# A helical minibinder against Chlorobium acylphosphatase

## The starting interface

The target was an acylphosphatase from Chlorobium sp., and the starting design was a 91-residue minibinder.

Target sequence: MTKRVRLHVSGLVQGVGFRKLIERVACGHSLDGWVRNQPDGRVEIEAQVPAKDVEELLKKAGCGSSMSQVTEIKITDLLPDEKQKGLTIRF

Starting design: SLRFFKRYKKLTEKLLKSGMSPDKALKRLAKFVKRGAKKGKVSKELADNQVDMLDYHAREAKKMRDKKEARAYLENVKRNAELRIKFLENQ

Folding the sequences together gives this model.
């Protein structure tokens, strides 16, 4: 079963290699979606993964990179999108 | 590194007051970080991640028609620097 989720990650999360961390998680799992910085300082991640992998995504995002400090993650369930393929960095 | 980020924050504050377009201000900050890395005042890894963020924010700010939205990207950089300074002071 595939789930699509939106994550908003707060803290010291921009400029610390966080997007590269998410890219590595995507390579290790069947993760489609994108990641982008927001002007309010959060990182926004949209991910479509097997439902069993959502917890690991949240765990990896919560730990962050060695240079980051995550203070909060908000998660929202979305409807699956069959056209979303692979992870992209959005600008 | 603490002294570098305090100077980086002061430069960001100066650029916010100057009325310089946010995209140009963000590019100037990227040059400041690159020079700091060349002089050994900040690690190459952190500098590369900070420059990636600044370049991304500059591209996003240039797309904005609303001056408040474009300025938010530069304000984000100030907050990011403040968080970094607090992190370094607490180590």
């Amino acid at each position: 079963m595939t789930k699509r989720v939106r994550l908003h990650v707060s803290g010291l999360v921009q400029g610390v290699g966080f997007r590269k961390l998410i890219e590595r998680v995507a390579c290790g799992h069947s993760l489609d979606g994108w990641v982008r910085n927001q002007p309010d300082g959060r990182v926004e991640i949209e991910a479509q993964v097997p439902a069993k992998d959502v917890e690991e995504l949240l765990k990896k995002a919560g730990c962050g990179s060695s240079m980051s400090q995550v203070t909060e993650i908000k998660i929202t369930d979305l409807l699956p999108d069959e056209k979303q393929k692979g992870l992209t960095i959005r600008f | 590194s603490l002294r570098f980020f305090k100077r980086y924050k002061k430069l960001t504050e100066k650029l916010l007051k100057s009325g310089m377009s946010p995209d140009k201000a963000l590019k100037r900050l990227a040059k400041f970080v690159k020079r700091g890395a060349k002089k050994g005042k900040v690690s190459k890894e952190l500098a590369d991640n900070q420059v990636d963020m600044l370049d991304y924010h500059a591209r996003e700010a240039k797309k904005m028609r609303d001056k408040k939205e474009a300025r938010a990207y530069l304000e984000n950089v100030k907050r990011n620097a403040e968080l970094r300074i607090k992190f370094l002071e607490n180590q």

All structures and binding effects described here were computed rather than measured.

The binder met the target with helices 3 and 4. On helix 3, N49, Q50 and M53 lay along the target's Q14–V16 loop, while Y56, R59 and E60 surrounded the target's C-terminal F91. On helix 4, N76, R79 and N80 hydrogen-bonded around target Q14 and P39, and L83, R84 and F87 covered target L12. Each candidate was compared with the parent sequence, the best design at that point.

## Helix 3 and the edges of the site

With the starting design as the baseline, N49G/Y56S/R59K/E60S raised predicted affinity. Y56 had lain against target N37, R90 and F91; the smaller serine touched F91 and hydrogen-bonded to target R19. K59 preserved the F91 contact, while G49 and S60 only grazed the target. Binder Q50 gained a main-chain hydrogen bond with target G15, so smaller side chains may have let the helix settle closer. No single change could be credited, and all four entered the parent sequence.

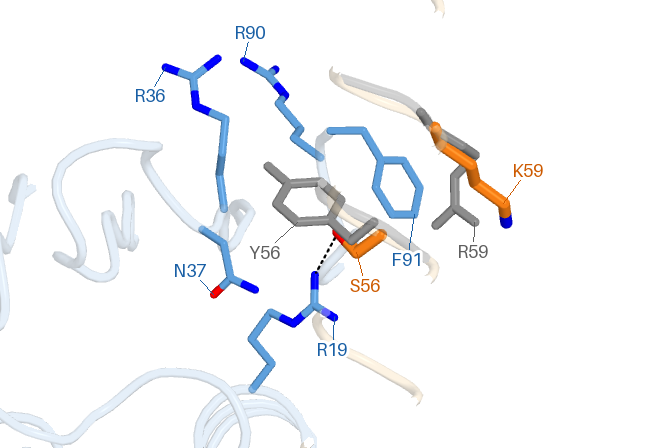
Y56S and R59K near target R19, N37 and F91, with old side chains in gray, new ones in orange and target residues in blue. Each close-up shows one of several predicted models, with close polar atoms joined by dashes; some don't hold up in repeat predictions, and the text doesn't count them.

Per the model, F87S probably did not alter affinity. Hydrophobic contact with target L12 gave way to a hydrogen bond with target Q69, apparently an even trade. The parent sequence was kept.

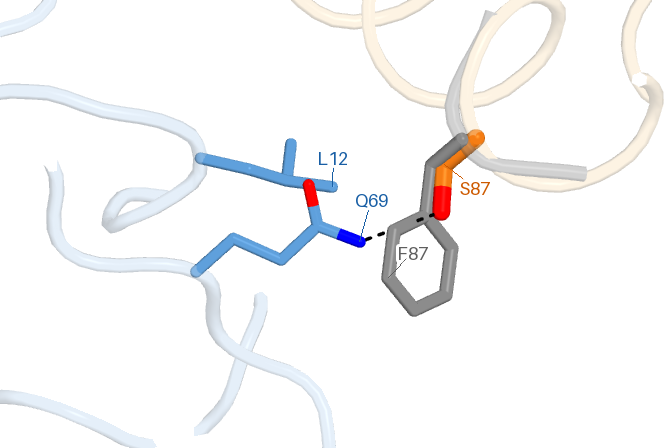
F87S beside target L12 and Q69.

S56M/K63D weakened predicted binding and was dropped. Methionine still reached target F91 but could not replace serine's hydrogen bond to target R19. D63 lost the lysine's light contact with F91, and its negative charge may have been unwelcome near the target's terminal carboxylate.

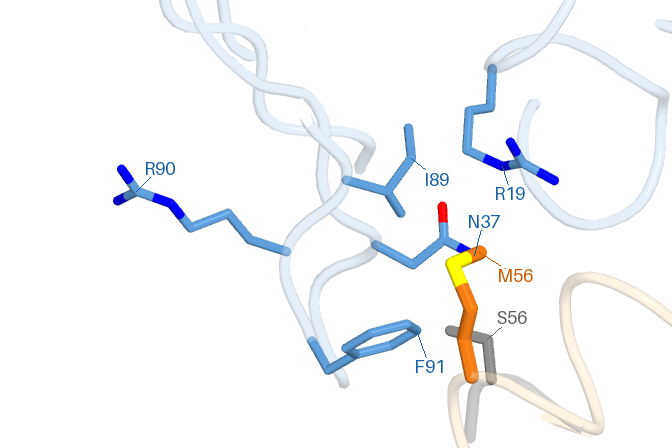
S56M near target R19, N37 and F91.

Following M53L/A72V, the binder was expected to bind about as tightly as the parent sequence, which stayed in place. Leucine covered target Q14 and G15 as methionine had, and valine made fuller contact with target P39. Any benefit may have been offset by losses elsewhere, including the salt bridge from binder D52 to target R19.

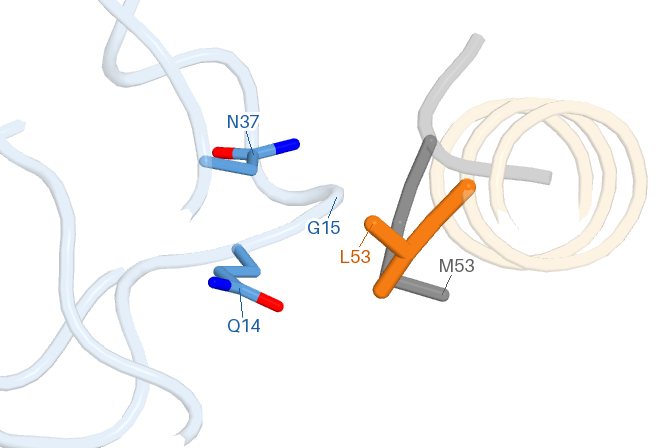
M53L beside target Q14, G15 and N37.

The computed affinity of D52F/K63A came out behind that of the parent sequence, and the pair was discarded. Phenylalanine rested against target R19 but lacked the charge to form aspartate's salt bridge, while A63 no longer reached target F91. Either loss could have contributed.

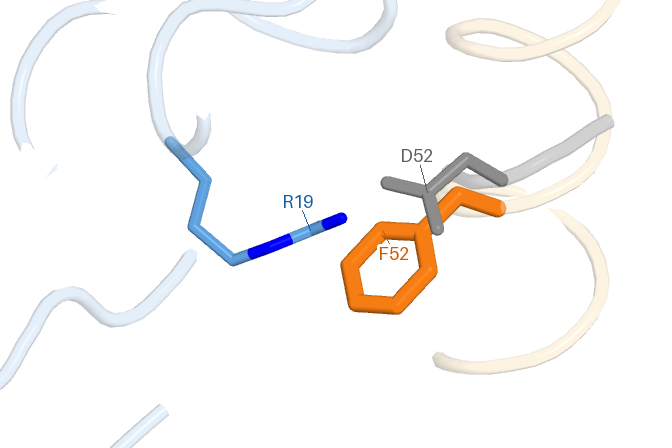
D52F beside target R19.

## Helix 4 and the target loops

Set against the parent sequence, N76K was predicted to bind far more weakly and was rejected. The model found no reliable bound arrangement. N76 had hydrogen-bonded to target Q14 and the backbone of target Q38 and P39. Its short amide can both donate and accept hydrogen bonds, a role that a long, charged lysine presumably could not fill.

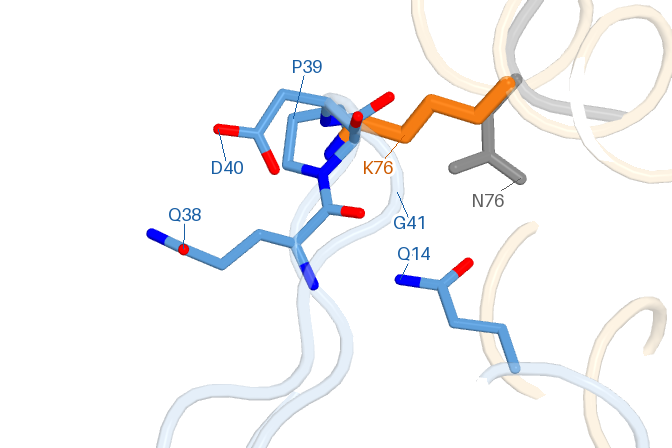
N76K, laid onto the earlier design's pose, among target Q14, Q38 and P39.

Relative to the parent sequence, E45D/S60D/N80S/R84H sharply lowered predicted affinity and was not retained. This complex also could not be modelled with confidence. N80 had bonded to the backbone of target Q14, and R84 had engaged target L12 and M67, whereas E45 and S60 had been marginal. Serine may have been too short to replace N80, but the changes could not be separated.

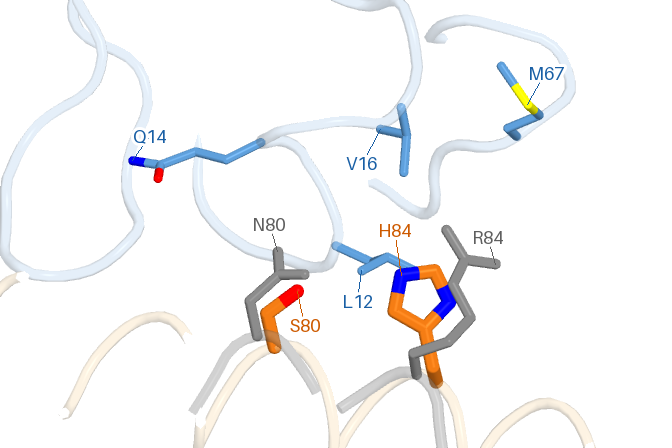
R84H and N80S near target L12, Q14 and M67.

According to the model, R84L probably boosted affinity, and it joined the parent sequence. Leucine gave up the hydrogen bond to the backbone of target M67 and only brushed target L12. However, binder L83 gained contact with L12, and binder F87 with target M67 and Q69. Removing a long, charged side chain may have let these neighbors fit the largely hydrophobic patch better.

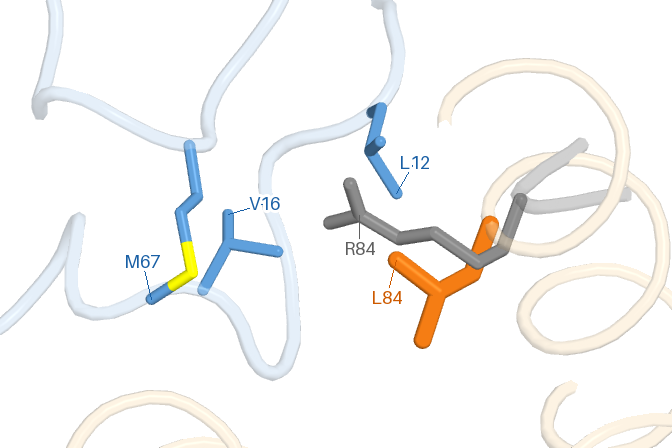
R84L near target L12, V16 and M67.

## The Q14–G15 loop and its flanks

M53F/F87S improved predicted binding, and both changes were carried forward. F53 covered target Q14 and G15, where a flat ring plausibly suited the backbone left exposed by glycine. S87 exchanged contacts with target L12, M67 and Q69 for a hydrogen bond to Q69. Binder N76 switched its backbone partner from target P39 to G41, and binder H57 lost its bond to Q14. The earlier neutral result for F87S pointed toward M53F as the source of the gain, although that comparison predated R84L.

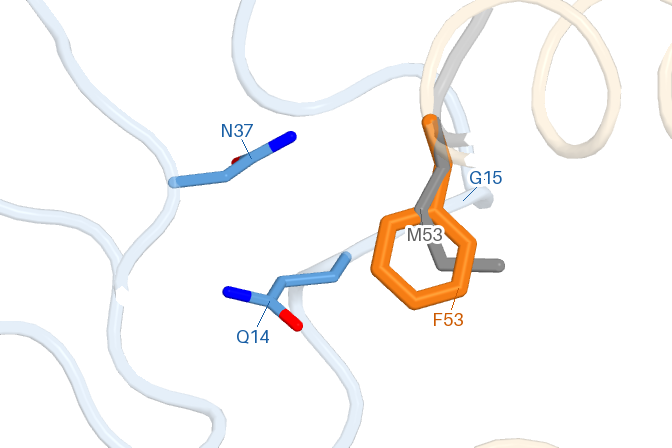
M53F beside target Q14, G15 and N37.

After G49E/S60R/Y73F/R79N, the binder was expected to bind less tightly, so the parent sequence stood. E49 formed a salt bridge with target K20, and R60 bonded to the backbone of target F91. However, F73 and N79 both lost hold of target P39. The main-chain bond between binder Q50 and target G15 also disappeared, as did the salt bridge from binder D52 to target R19. These losses apparently outweighed the new contacts.

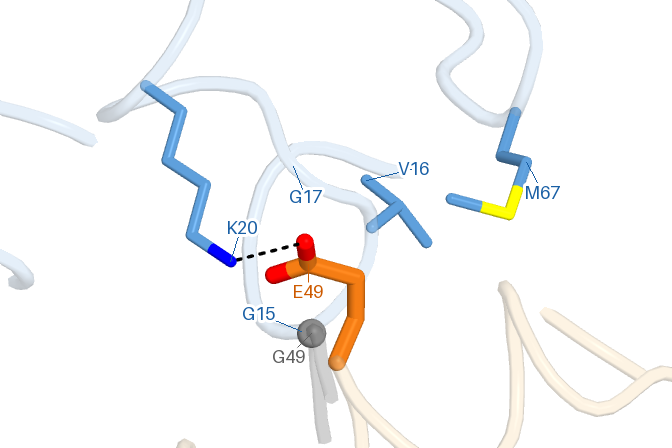
G49E near target G15, V16, G17 and K20.

The modelled affinity of F53L/L83V fell far behind that of the parent sequence, and neither change was kept. L53 still touched target Q14 and G15 and added N37, while V83 rested on target L12. Hydrogen bonds from binder K63 to target F91 and from binder N76 to target G41 were lost. Giving up the aromatic ring may have mattered, but the contacts did not explain so large a drop.

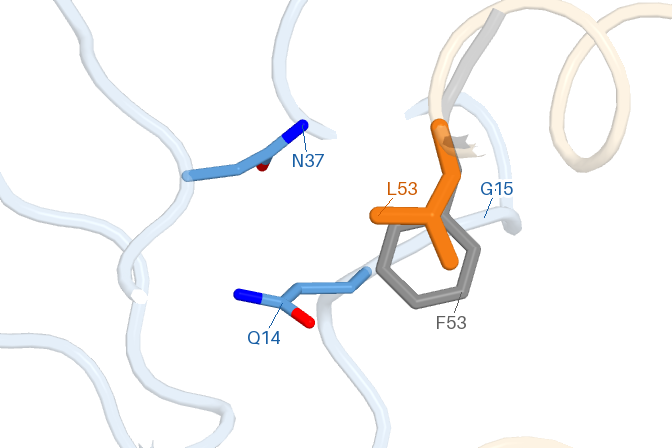
F53L beside target Q14, G15 and N37.

Compared with the parent sequence, G49A/A72S/Y73R/L83Y was predicted to bind much more weakly and was set aside. A49 made closer contact with target G15 and V16, and Y83 with target G11 and L12. R73 kept the contact with target P39, which S72 only skimmed. Yet binder Q50 lost its main-chain bond to G15, and binder K63 its bond to target F91. The added bulk may have displaced the helices, though the cause was not isolated.

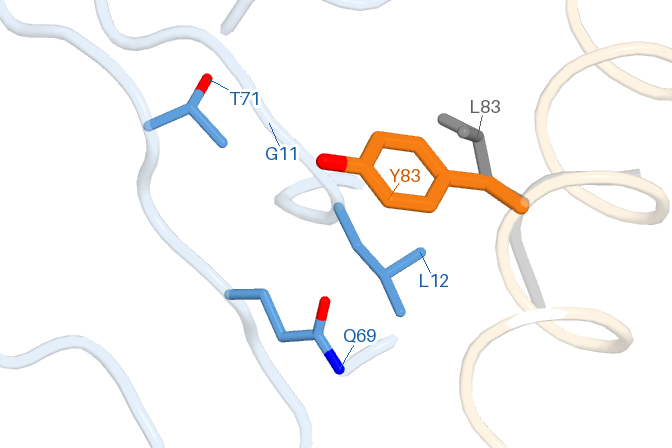
L83Y near target G11, L12 and Q69.

## The rim and the surface around N37

With the parent sequence as the baseline, Y8L/G49A/K59E/S87K left predicted affinity about level and was not adopted. Position 8 lay outside the interface, and E59 touched target F91 despite the charge reversal. K87 traded the hydrogen bond to target Q69 for contact with target L12 and M67. A49 again met target G15 and V16 while binder Q50 lost its main-chain bond, suggesting that alanine alone did not account for the previous candidate's decline.

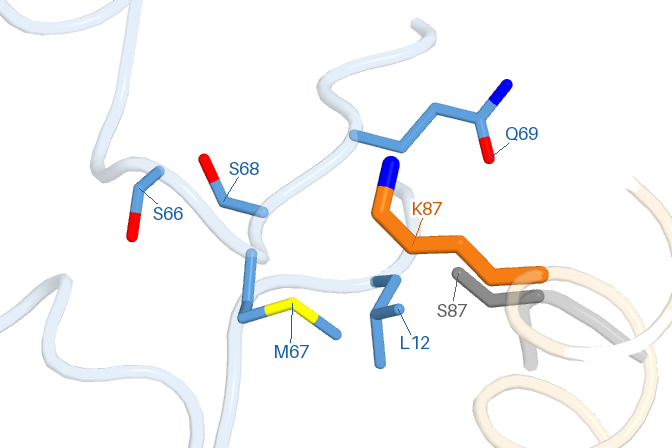
S87K near target L12, M67 and Q69.

Per the model, L46K/F53K/K59Y/L83D probably lowered affinity greatly, and it was rejected. No dependable complex emerged. The candidate put charges on hydrophobic positions that had faced target M67 (binder L46), Q14 and G15 (binder F53), and L12 (binder L83). Burying those charges would likely be costly, while the effect of tyrosine near target F91 remained unknown.

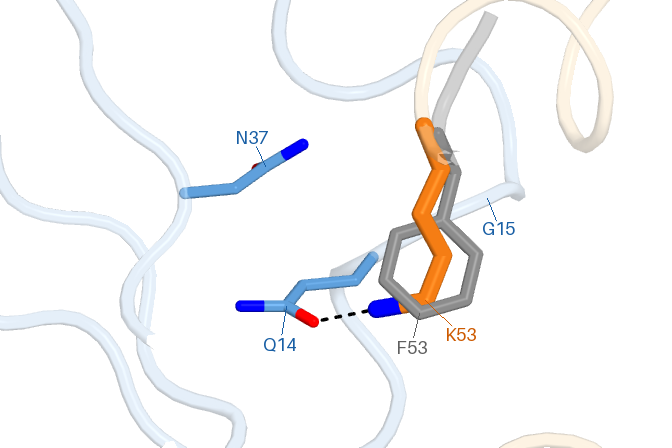
F53K beside target Q14, G15 and N37.

H57L/K59H/A72S/S87Q markedly weakened predicted binding and was discarded. L57 lost the contact with target N37, H59 drew back from target F91, and S72 remained peripheral to target P39. Q87 moved from target Q69 to L12 and the backbone of M67. The hydrogen bonds from binder K63 to F91 and from binder N76 to target G41 were also lost.

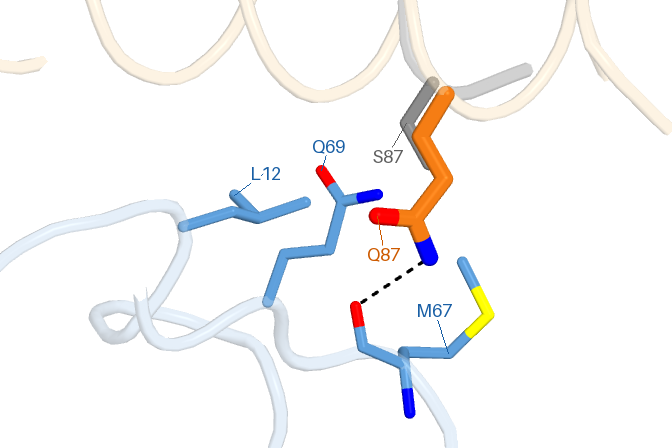
S87Q near target L12, M67 and Q69.

Following H57K, the binder was expected to bind far less tightly, and the parent sequence was retained. Lysine scarcely reached target N37. Binder K59 and K63 lost their contacts with target F91, and binder N76 lost its bond to target G41. Together with the leucine candidate, this suggested that histidine's compact, polar ring helped position the surrounding interface.

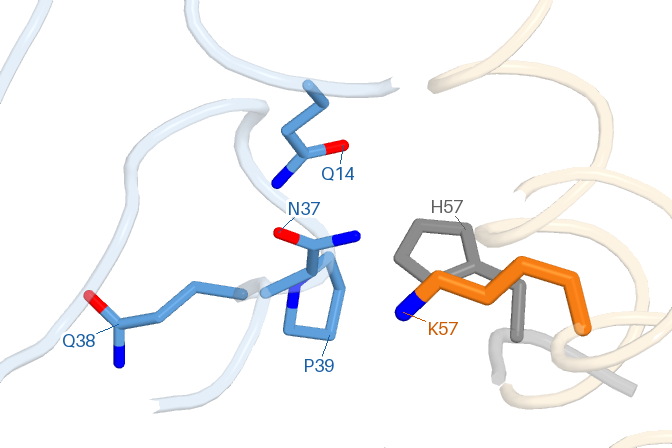
H57K near target Q14, N37 and P39.

## The final interface

The best design carried N49G/M53F/Y56S/R59K/E60S/R84L/F87S. It had a confidently modelled interface and was predicted to bind far better than the starting design.

Final design: SLRFFKRYKKLTEKLLKSGMSPDKALKRLAKFVKRGAKKGKVSKELADGQVDFLDSHAKSAKKMRDKKEARAYLENVKRNAELLIKSLENQ

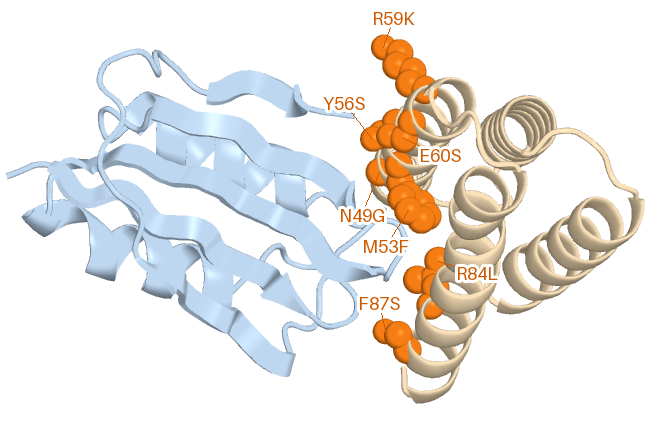
The final complex, with the target in pale blue, the binder in pale orange and side chains that differ from the start as orange spheres.

The predictions favored a binder that closely covered the target's Q14–G15 loop, with an aromatic ring at position 53 and hydrogen bonds from Q50, N76 and N80. Single changes most clearly supported a short amide at 76, histidine at 57 against target N37, and leucine over arginine at 84 near target L12.

Combined changes gave more tentative support to small residues at 49, 56 and 60, aspartate at 52 facing target R19, and lysine at 63 beside target F91. They also favored keeping Y73 and R79 against target P39, and leucine at 46 and 83. Position 87 tolerated varied side chains.

The predictions argued against lysine at 57 or 76 and against adding charges together at hydrophobic positions 46, 53 and 83. New peripheral contacts were generally not worth the loss of existing hydrogen bonds to the target's backbone.